Client: Which surface of the target does this nanobody cover? The target is ClpS, the ATP-dependent Clp protease adapter protein from Actinomycetota.

Target sequence: MASVKPLRRSSTKSDVASETTVVTQRPWHVVVWNDPVTPMKVVVVVFKKVFGYSNNKCTQLMLSVHHDGRAVVWSGQRERAESYCVKLQVAGLQSTVEQDS

Starting nanobody: EVQLVESGGGLVQPGGSLRLSCAASGFSISTVFMSWVRQAPGKGLEWIGRISKSGSLAYNPSLQSLVTISRDNSKNTLYLQMNSLRAEDTATYYCARTIFIDGIYNTYWGQGTTVTVSS

Predicted complex (target, then binder):
């Protein structure tokens, strides 16, 4: 019963490294488009599974997709947005990624 | 037990063509939503396209002219035909299925098959 022990790394840079001000680009938006074939309950379940949002937030987003034809369901860094978009597409939703001009 | 097994990957020259297969077991592919997805080395996942249970197709617009999804229900197998391959098409290719039962959503992935496009 051997456990795998991670190599300990104690070296530190003074910079905390993750300077958020270095990322000055506009956020990327994950958009879900209305799809008349996909039941509303399915949309809520997908949002809960992919994003981990509260049931109330997932329902509000689903209603926005239904009533407004689209909703921004997540915003942030490009790679993350693209990853979420693929997860939504695999779940059968119509999703795109866009960035503000 | 639900399984998806991709095959048909390998080394191919630029400009070549390749057909990938995804053999399914434990369910009928005609009853579910199926997708092809790829991941280039060091990159994120890229959705290629899907086929619905009715046979309706949709593709990633950037790949639509290069790929064709089809299925053979008698062999329970999903296919991805790729043409005019480029070095940037080097990736591991996965099939995936998604099903909703009693309010539960599940996605099942295969292990992938690797395509290398190189001179």
């Amino acid at each position: 019963m051997a456990s795998v022990k991670p190599l300990r790394r104690s070296s530190t840079k003074s910079d905390v490294a993750s300077e958020t001000t270095v990322v000055t680009q506009r956020p990327w938006h994950v958009v879900v488009w209305n799809d008349p074939v996909t039941p509303m309950k399915v949309v809520v379940v997908v949002f809960k599974k992919v994003f981990g949002y509260s049931n109330n937030k997932c329902t509000q987003l689903m209603l926005s997709v239904h009533h407004d034809g689209r909703a921004v369901v997540w915003s942030g860094q490009r790679e993350r947005a693209e990853s979420y978009c693929v997860k939504l597409q695999v779940a059968g939703l119509q999703s795109t990624v866009e960035q503000d001009s | 037990e639900v399984q998806l097994v991709e095959s048909g990957g390998g080394l191919v020259q630029p400009g070549g063509s390749l057909r990938l297969s995804c053999a399914a077991s434990g369910f009928s592919i005609s009853t579910v939503f199926m997708s092809w997805v790829r991941q280039a080395p060091g990159k994120g996942l890229e959705w290629i396209g899907r086929i619905s249970k009715s046979g309706s197709l949709a593709y990633n617009p950037s790949l639509q002219s290069l790929v064709t999804i089809s299925r053979d229900n008698s062999k329970n197998t999903l296919y991805l035909q790729m043409n005019s391959l480029r070095a940037e098409d080097t990736a591991t290719y996965y099939c995936a299925r998604t099903i909703f039962i009693d309010g539960i959503y599940n996605t099942y992935w295969g292990q992938g098959t690797t395509v290398t496009v190189s001179s």

Consultant: It covers a mostly hydrophobic, valine-rich helical surface and an adjoining loop. All structures and outcomes here come from computation rather than experiment.

With each chain numbered sequentially, the binder's CDR3 sets Phe100 against target Val42 and Val46, Tyr105 against Val46, Lys49 and Ala91, and Thr98 against Ala91 and the Val90 backbone. Its framework residues Leu45, Trp47 and Trp109 together cover target Val86, Gln89 and Val90, while Phe33 in CDR1 meets Gly92.

Client: Let's call the best design so far the template. What does the swap Y105W in CDR3 do to it?

Consultant: It is predicted to be highly damaging. Tyr105 lies against target Val46, Lys49 and Ala91, with a backbone hydrogen bond to Lys49. With tryptophan, no reliable binding arrangement emerges. The larger double ring may not fit this site.

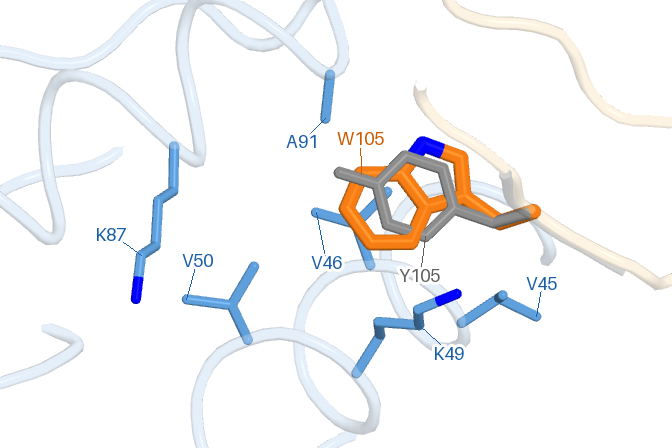
Y105W overlaid on the template's pose near target Val46, Lys49 and Ala91, with the old side chain gray, the new one orange and target residues blue. Only one of the repeated predictions is pictured each time, with dashes for its possible hydrogen bonds; only those that persist from model to model count as bonds in the text.

Client: And Y105D, at the same position?

Consultant: The modelled interaction gets much weaker, and this candidate cannot be placed with confidence either. Aspartate is short and charged, so it probably cannot replace the ring against target Val46 and Ala91, even with the positive Lys49 nearby.

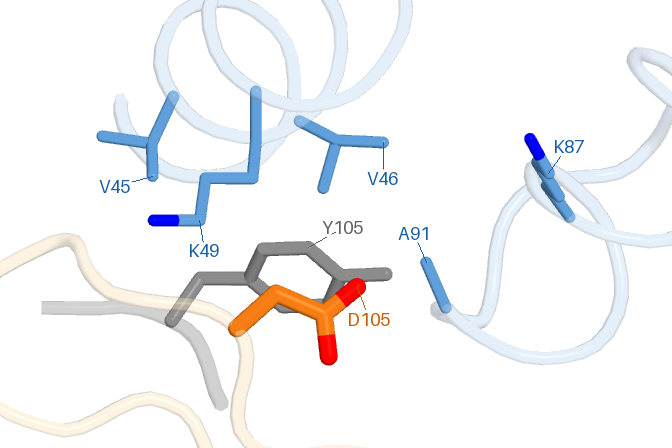
Y105D with target Val45, Val46, Lys49, Lys87 and Ala91.

Client: How does S35P in CDR1 fare?

Consultant: It is predicted to be tolerated, with no clear gain, so the template keeps serine. Ser35 only grazes target Gln89 and Val90. Proline rests against Val90, and binder Thr107 now does too, but the added contact brings no evident benefit.

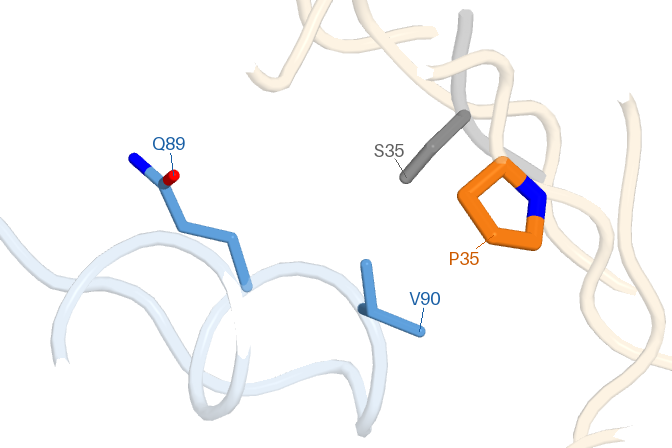
S35P beside target Gln89 and Val90.

Client: What about F33I, also in CDR1?

Consultant: That swap is predicted to be advantageous, and the candidate becomes the template. Phe33 lies against target Gly92, whereas isoleucine lightly brushes Val90, Ala91 and Gly92, and the binder shifts. A smaller hydrophobic side chain may let it settle better where the target's helix turns into a loop.

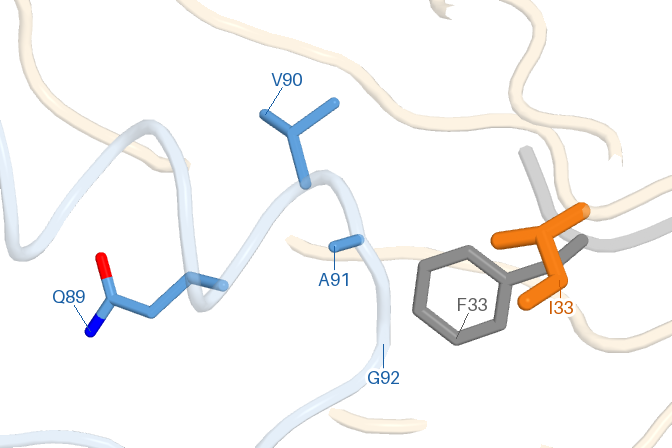
F33I with target Gln89, Val90, Ala91 and Gly92.

Client: With Ile33 in place, what does S35F do?

Consultant: It is predicted to destabilize the complex severely. Serine makes only glancing contact with target Val90, and the phenylalanine candidate has no dependable pose. There may be too little room here for a ring.

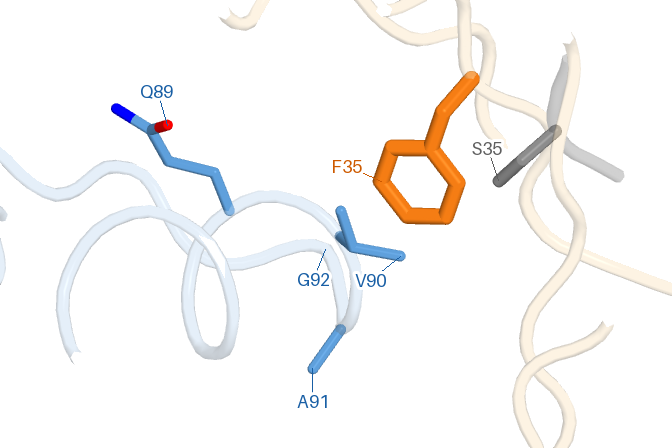
S35F near target Gln89, Val90, Ala91 and Gly92.

Client: What happens with A96E, at the base of CDR3?

Consultant: The modelled interaction gets far weaker. Ala96 just reaches target Val90, and with glutamate the binder's placement becomes uncertain. A longer, charged side chain is probably hard to bury beside that valine.

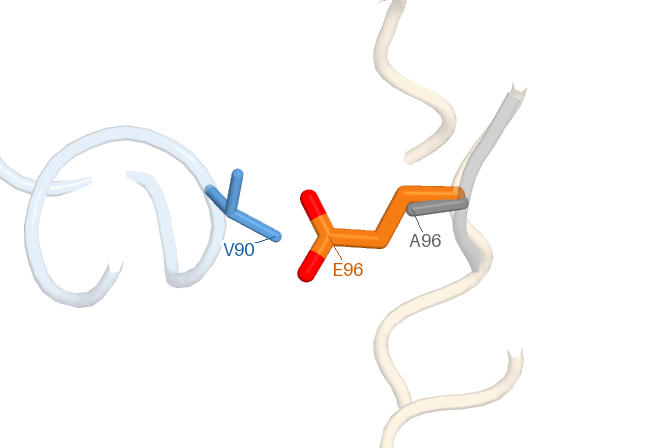
A96E overlaid on the template's pose, beside target Val90.

Client: How does I33S in CDR1 compare?

Consultant: It is predicted to be very damaging. Isoleucine's light contacts with target Val90, Ala91 and Gly92 disappear, and serine makes no lasting ones. The binder moves and its Arg50 comes against Gly92, without making up the loss. Position 33 seems to need some hydrophobic bulk, which both isoleucine and phenylalanine supply.

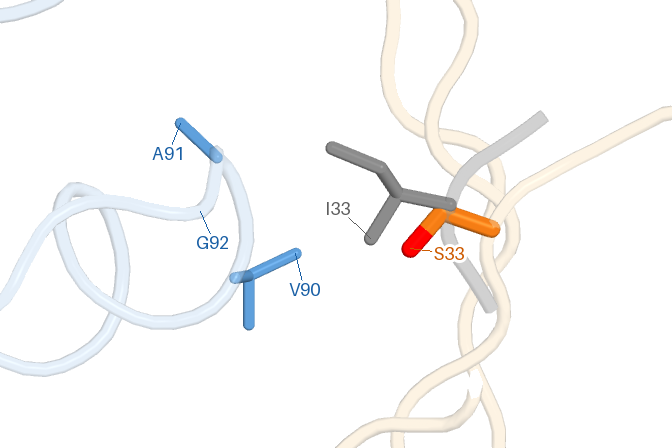
I33S with target Val90, Ala91 and Gly92.

Client: And T98F in CDR3?

Consultant: This is predicted to destabilize the complex greatly. Thr98 hydrogen-bonds to the backbone of target Val90 and sits against Ala91. Phenylalanine keeps the Ala91 contact but loses the bond, while the pose changes and binder Tyr105 comes away from Ala91. Both the missing hydroxyl and the extra bulk could contribute.

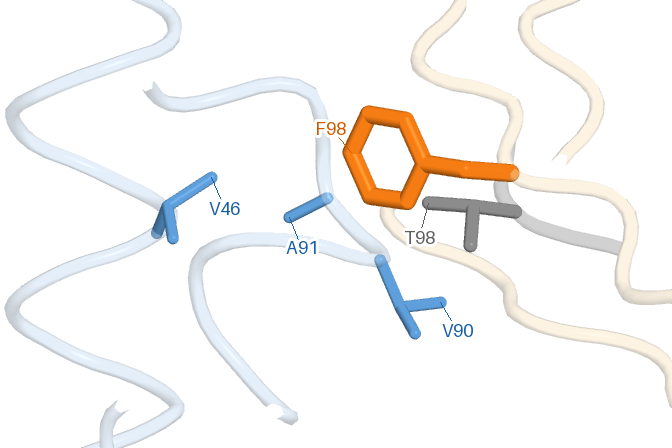
T98F with target Val46, Val90 and Ala91.

Client: What comes of Y105A?

Consultant: The modelled interaction gets much weaker. Alanine removes the ring that covers target Val46, Lys49 and Ala91, and no trustworthy pose remains. Taken with tryptophan and aspartate, this suggests a site closely matched to tyrosine's size and shape.

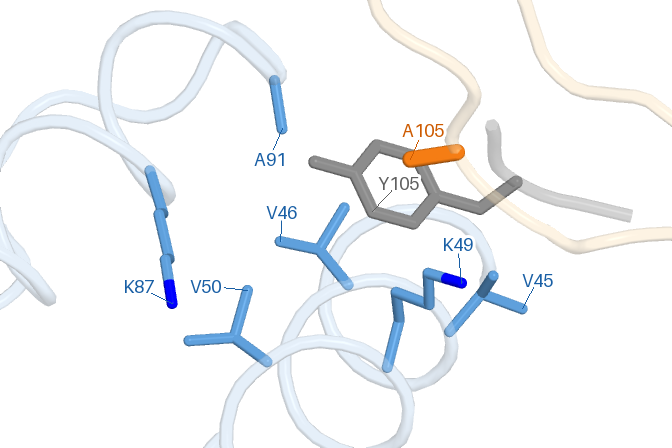
Y105A among target residues including Val46, Lys49 and Ala91.

Client: What is the effect of F100L in CDR3?

Consultant: It is predicted to be strongly damaging. In the current template, Phe100 rests on target Val42 and Val45, while leucine only skims Val42 and Val46. The binder repositions: its Thr98 meets Val90 more closely, and its Tyr105 contacts Val50 and hydrogen-bonds to the Lys87 backbone. These gains do not compensate, perhaps because the valines are better covered by a broad, flat ring.

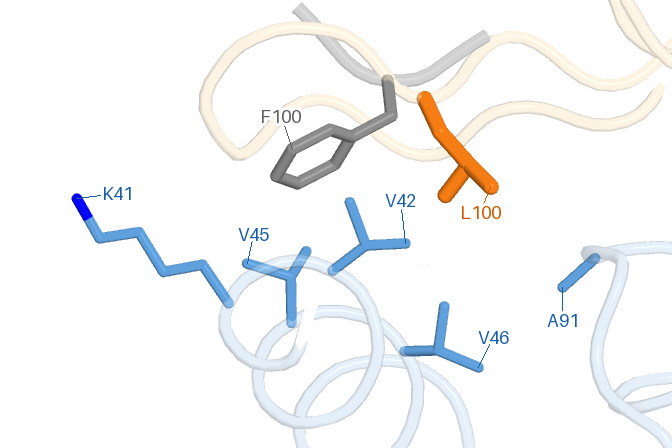
F100L with target Lys41, Val42, Val45, Val46 and Ala91.

Client: How about V32I in CDR1?

Consultant: The modelled interaction gets weaker, so Val32 stays. Neither side chain keeps a stable contact with the target. The pose shifts, but the contacts do not explain the loss.

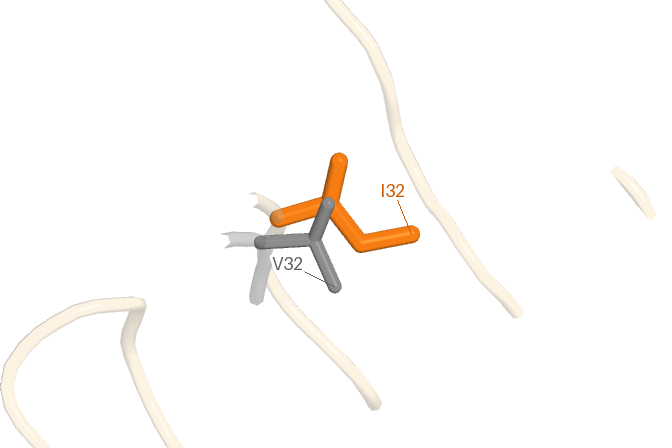
V32I, with no target residue close enough to be drawn.

Client: What does T107M in CDR3 do?

Consultant: It is predicted to destabilize the complex sharply. Thr107 lightly touches target Val90, and the methionine candidate cannot be positioned reliably. The longer chain might crowd that valine, or threonine might help hold CDR3 in shape.

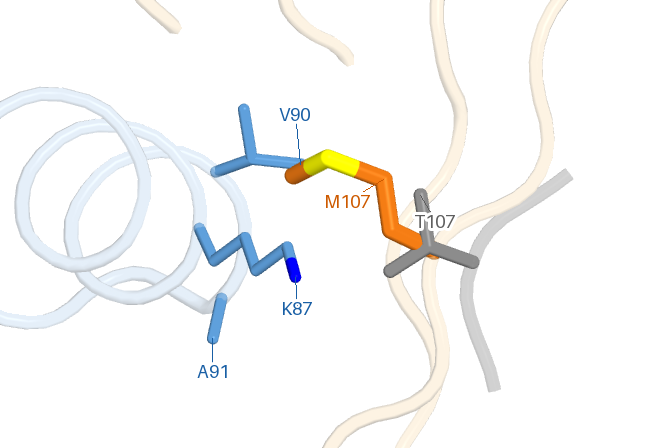
T107M overlaid on the template's pose, near target Lys87, Val90 and Ala91.

Client: And S35G in CDR1?

Consultant: It is predicted to be highly damaging. Serine's faint contact with target Val90 gives way to an uncertain pose. Crowding cannot explain this one. Since proline is tolerated in the starting design, glycine may leave a gap or make the backbone too flexible.

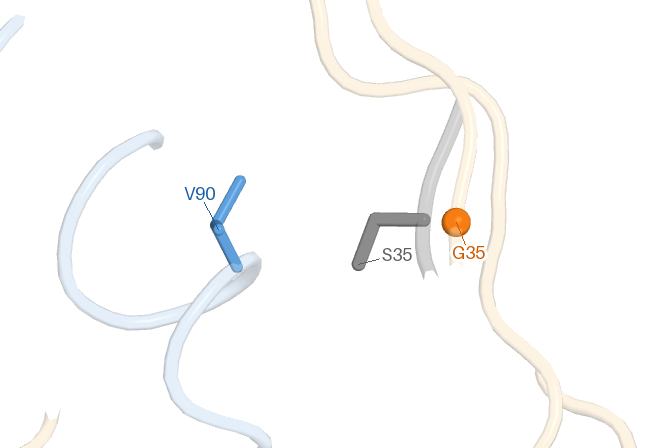
S35G overlaid on the template's pose, beside target Val90.

Client: How does S35Y fare there?

Consultant: The modelled interaction gets far weaker. Where serine just brushes target Val90, tyrosine yields no convincing arrangement, much like phenylalanine. Together, the swaps here suggest a small space best filled by a compact side chain.

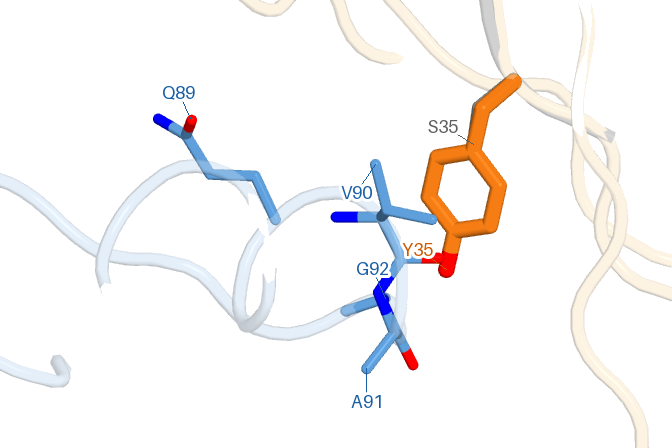
S35Y overlaid on the template's pose, near target Gln89, Val90, Ala91 and Gly92.

Client: What happens with N106D in CDR3?

Consultant: It is predicted to stabilize the complex, and it joins F33I in the template. Neither asparagine nor aspartate holds a contact with the target. However, the binder shifts, and its CDR2 residue Arg50 now lies against target Gly92 and hydrogen-bonds to the backbones of Gln89 and Gly92. The benefit appears indirect, possibly through a change in how CDR3 sits.

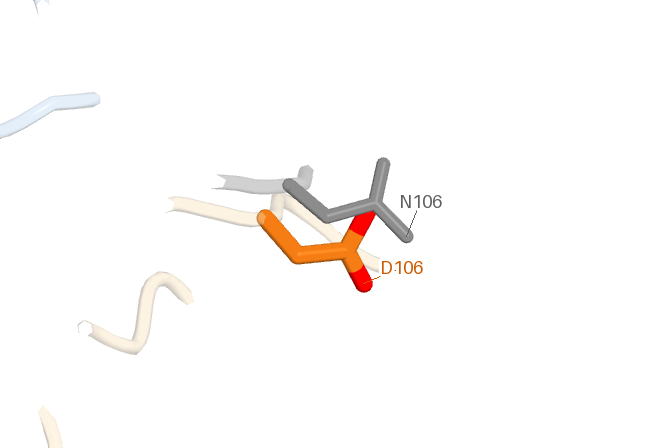
N106D, with no target residue near enough to be shown.

Client: What about I104T, also in CDR3?

Consultant: The modelled interaction gets stronger, and this swap is carried forward too. Ile104 has no persistent target contact, whereas threonine lightly touches target Val45 and Lys49. A smaller, more polar side chain may suit this edge of the interface, though such faint contacts explain little.

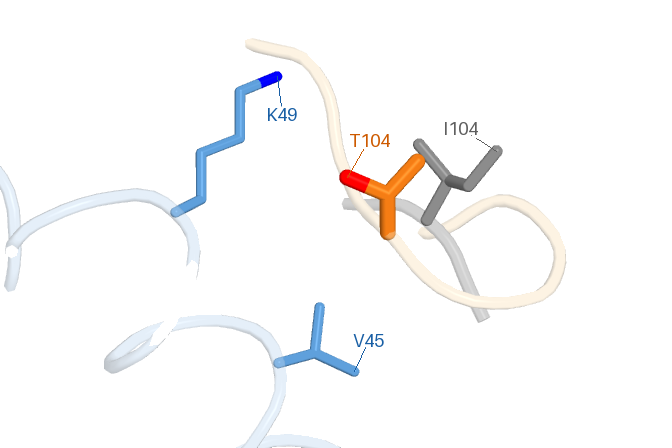
I104T beside target Val45 and Lys49.

Client: Which candidate ranks highest overall?

Consultant: The one combining F33I, I104T and N106D. It is predicted to bind far better than the starting nanobody, and its interface is modelled with confidence.

Its sequence: EVQLVESGGGLVQPGGSLRLSCAASGFSISTVIMSWVRQAPGKGLEWIGRISKSGSLAYNPSLQSLVTISRDNSKNTLYLQMNSLRAEDTATYYCARTIFIDGTYDTYWGQGTTVTVSS

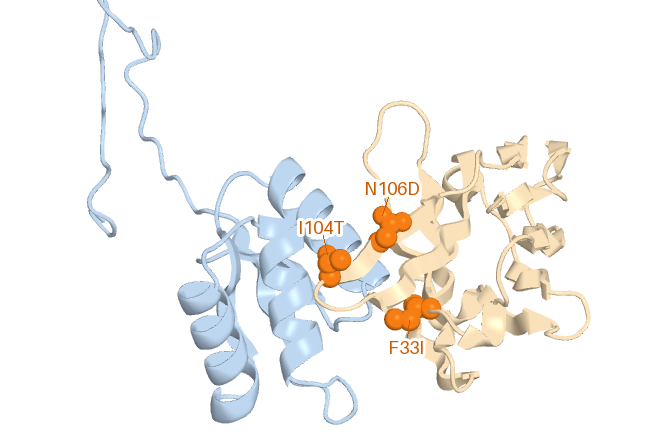
The whole final complex, with the target pale blue, the binder pale orange and the side chains that differ from the start as orange spheres.

Client: So what does this target want from a binder?

Consultant: The predictions favor well-fitted hydrophobic cover for its helices, combined with hydrogen bonds to its backbone. On the binder, that means aromatic Phe100 over target Val42 and Val46, and Tyr105 against Val46, Lys49 and Ala91, with a backbone hydrogen bond to Lys49. From the framework, hydrophobic Leu45 covers target Val86, and Trp47 covers Val86 and Gln89. The binder's small, polar Thr98 bonds to the backbone of target Val90, while its long Arg50 reaches the backbones of Gln89, Gly92 and Leu93.

Around that core, they favor a medium-sized hydrophobic residue at binder position 33, a compact one other than glycine at 35, threonine at 104 and aspartate at 106. They disfavor extra bulk near target Val90, at binder positions 35, 96, 98 and 107, and every tested replacement of Phe100 or Tyr105. Residues away from the target also need care, since even the conservative V32I is predicted to weaken binding.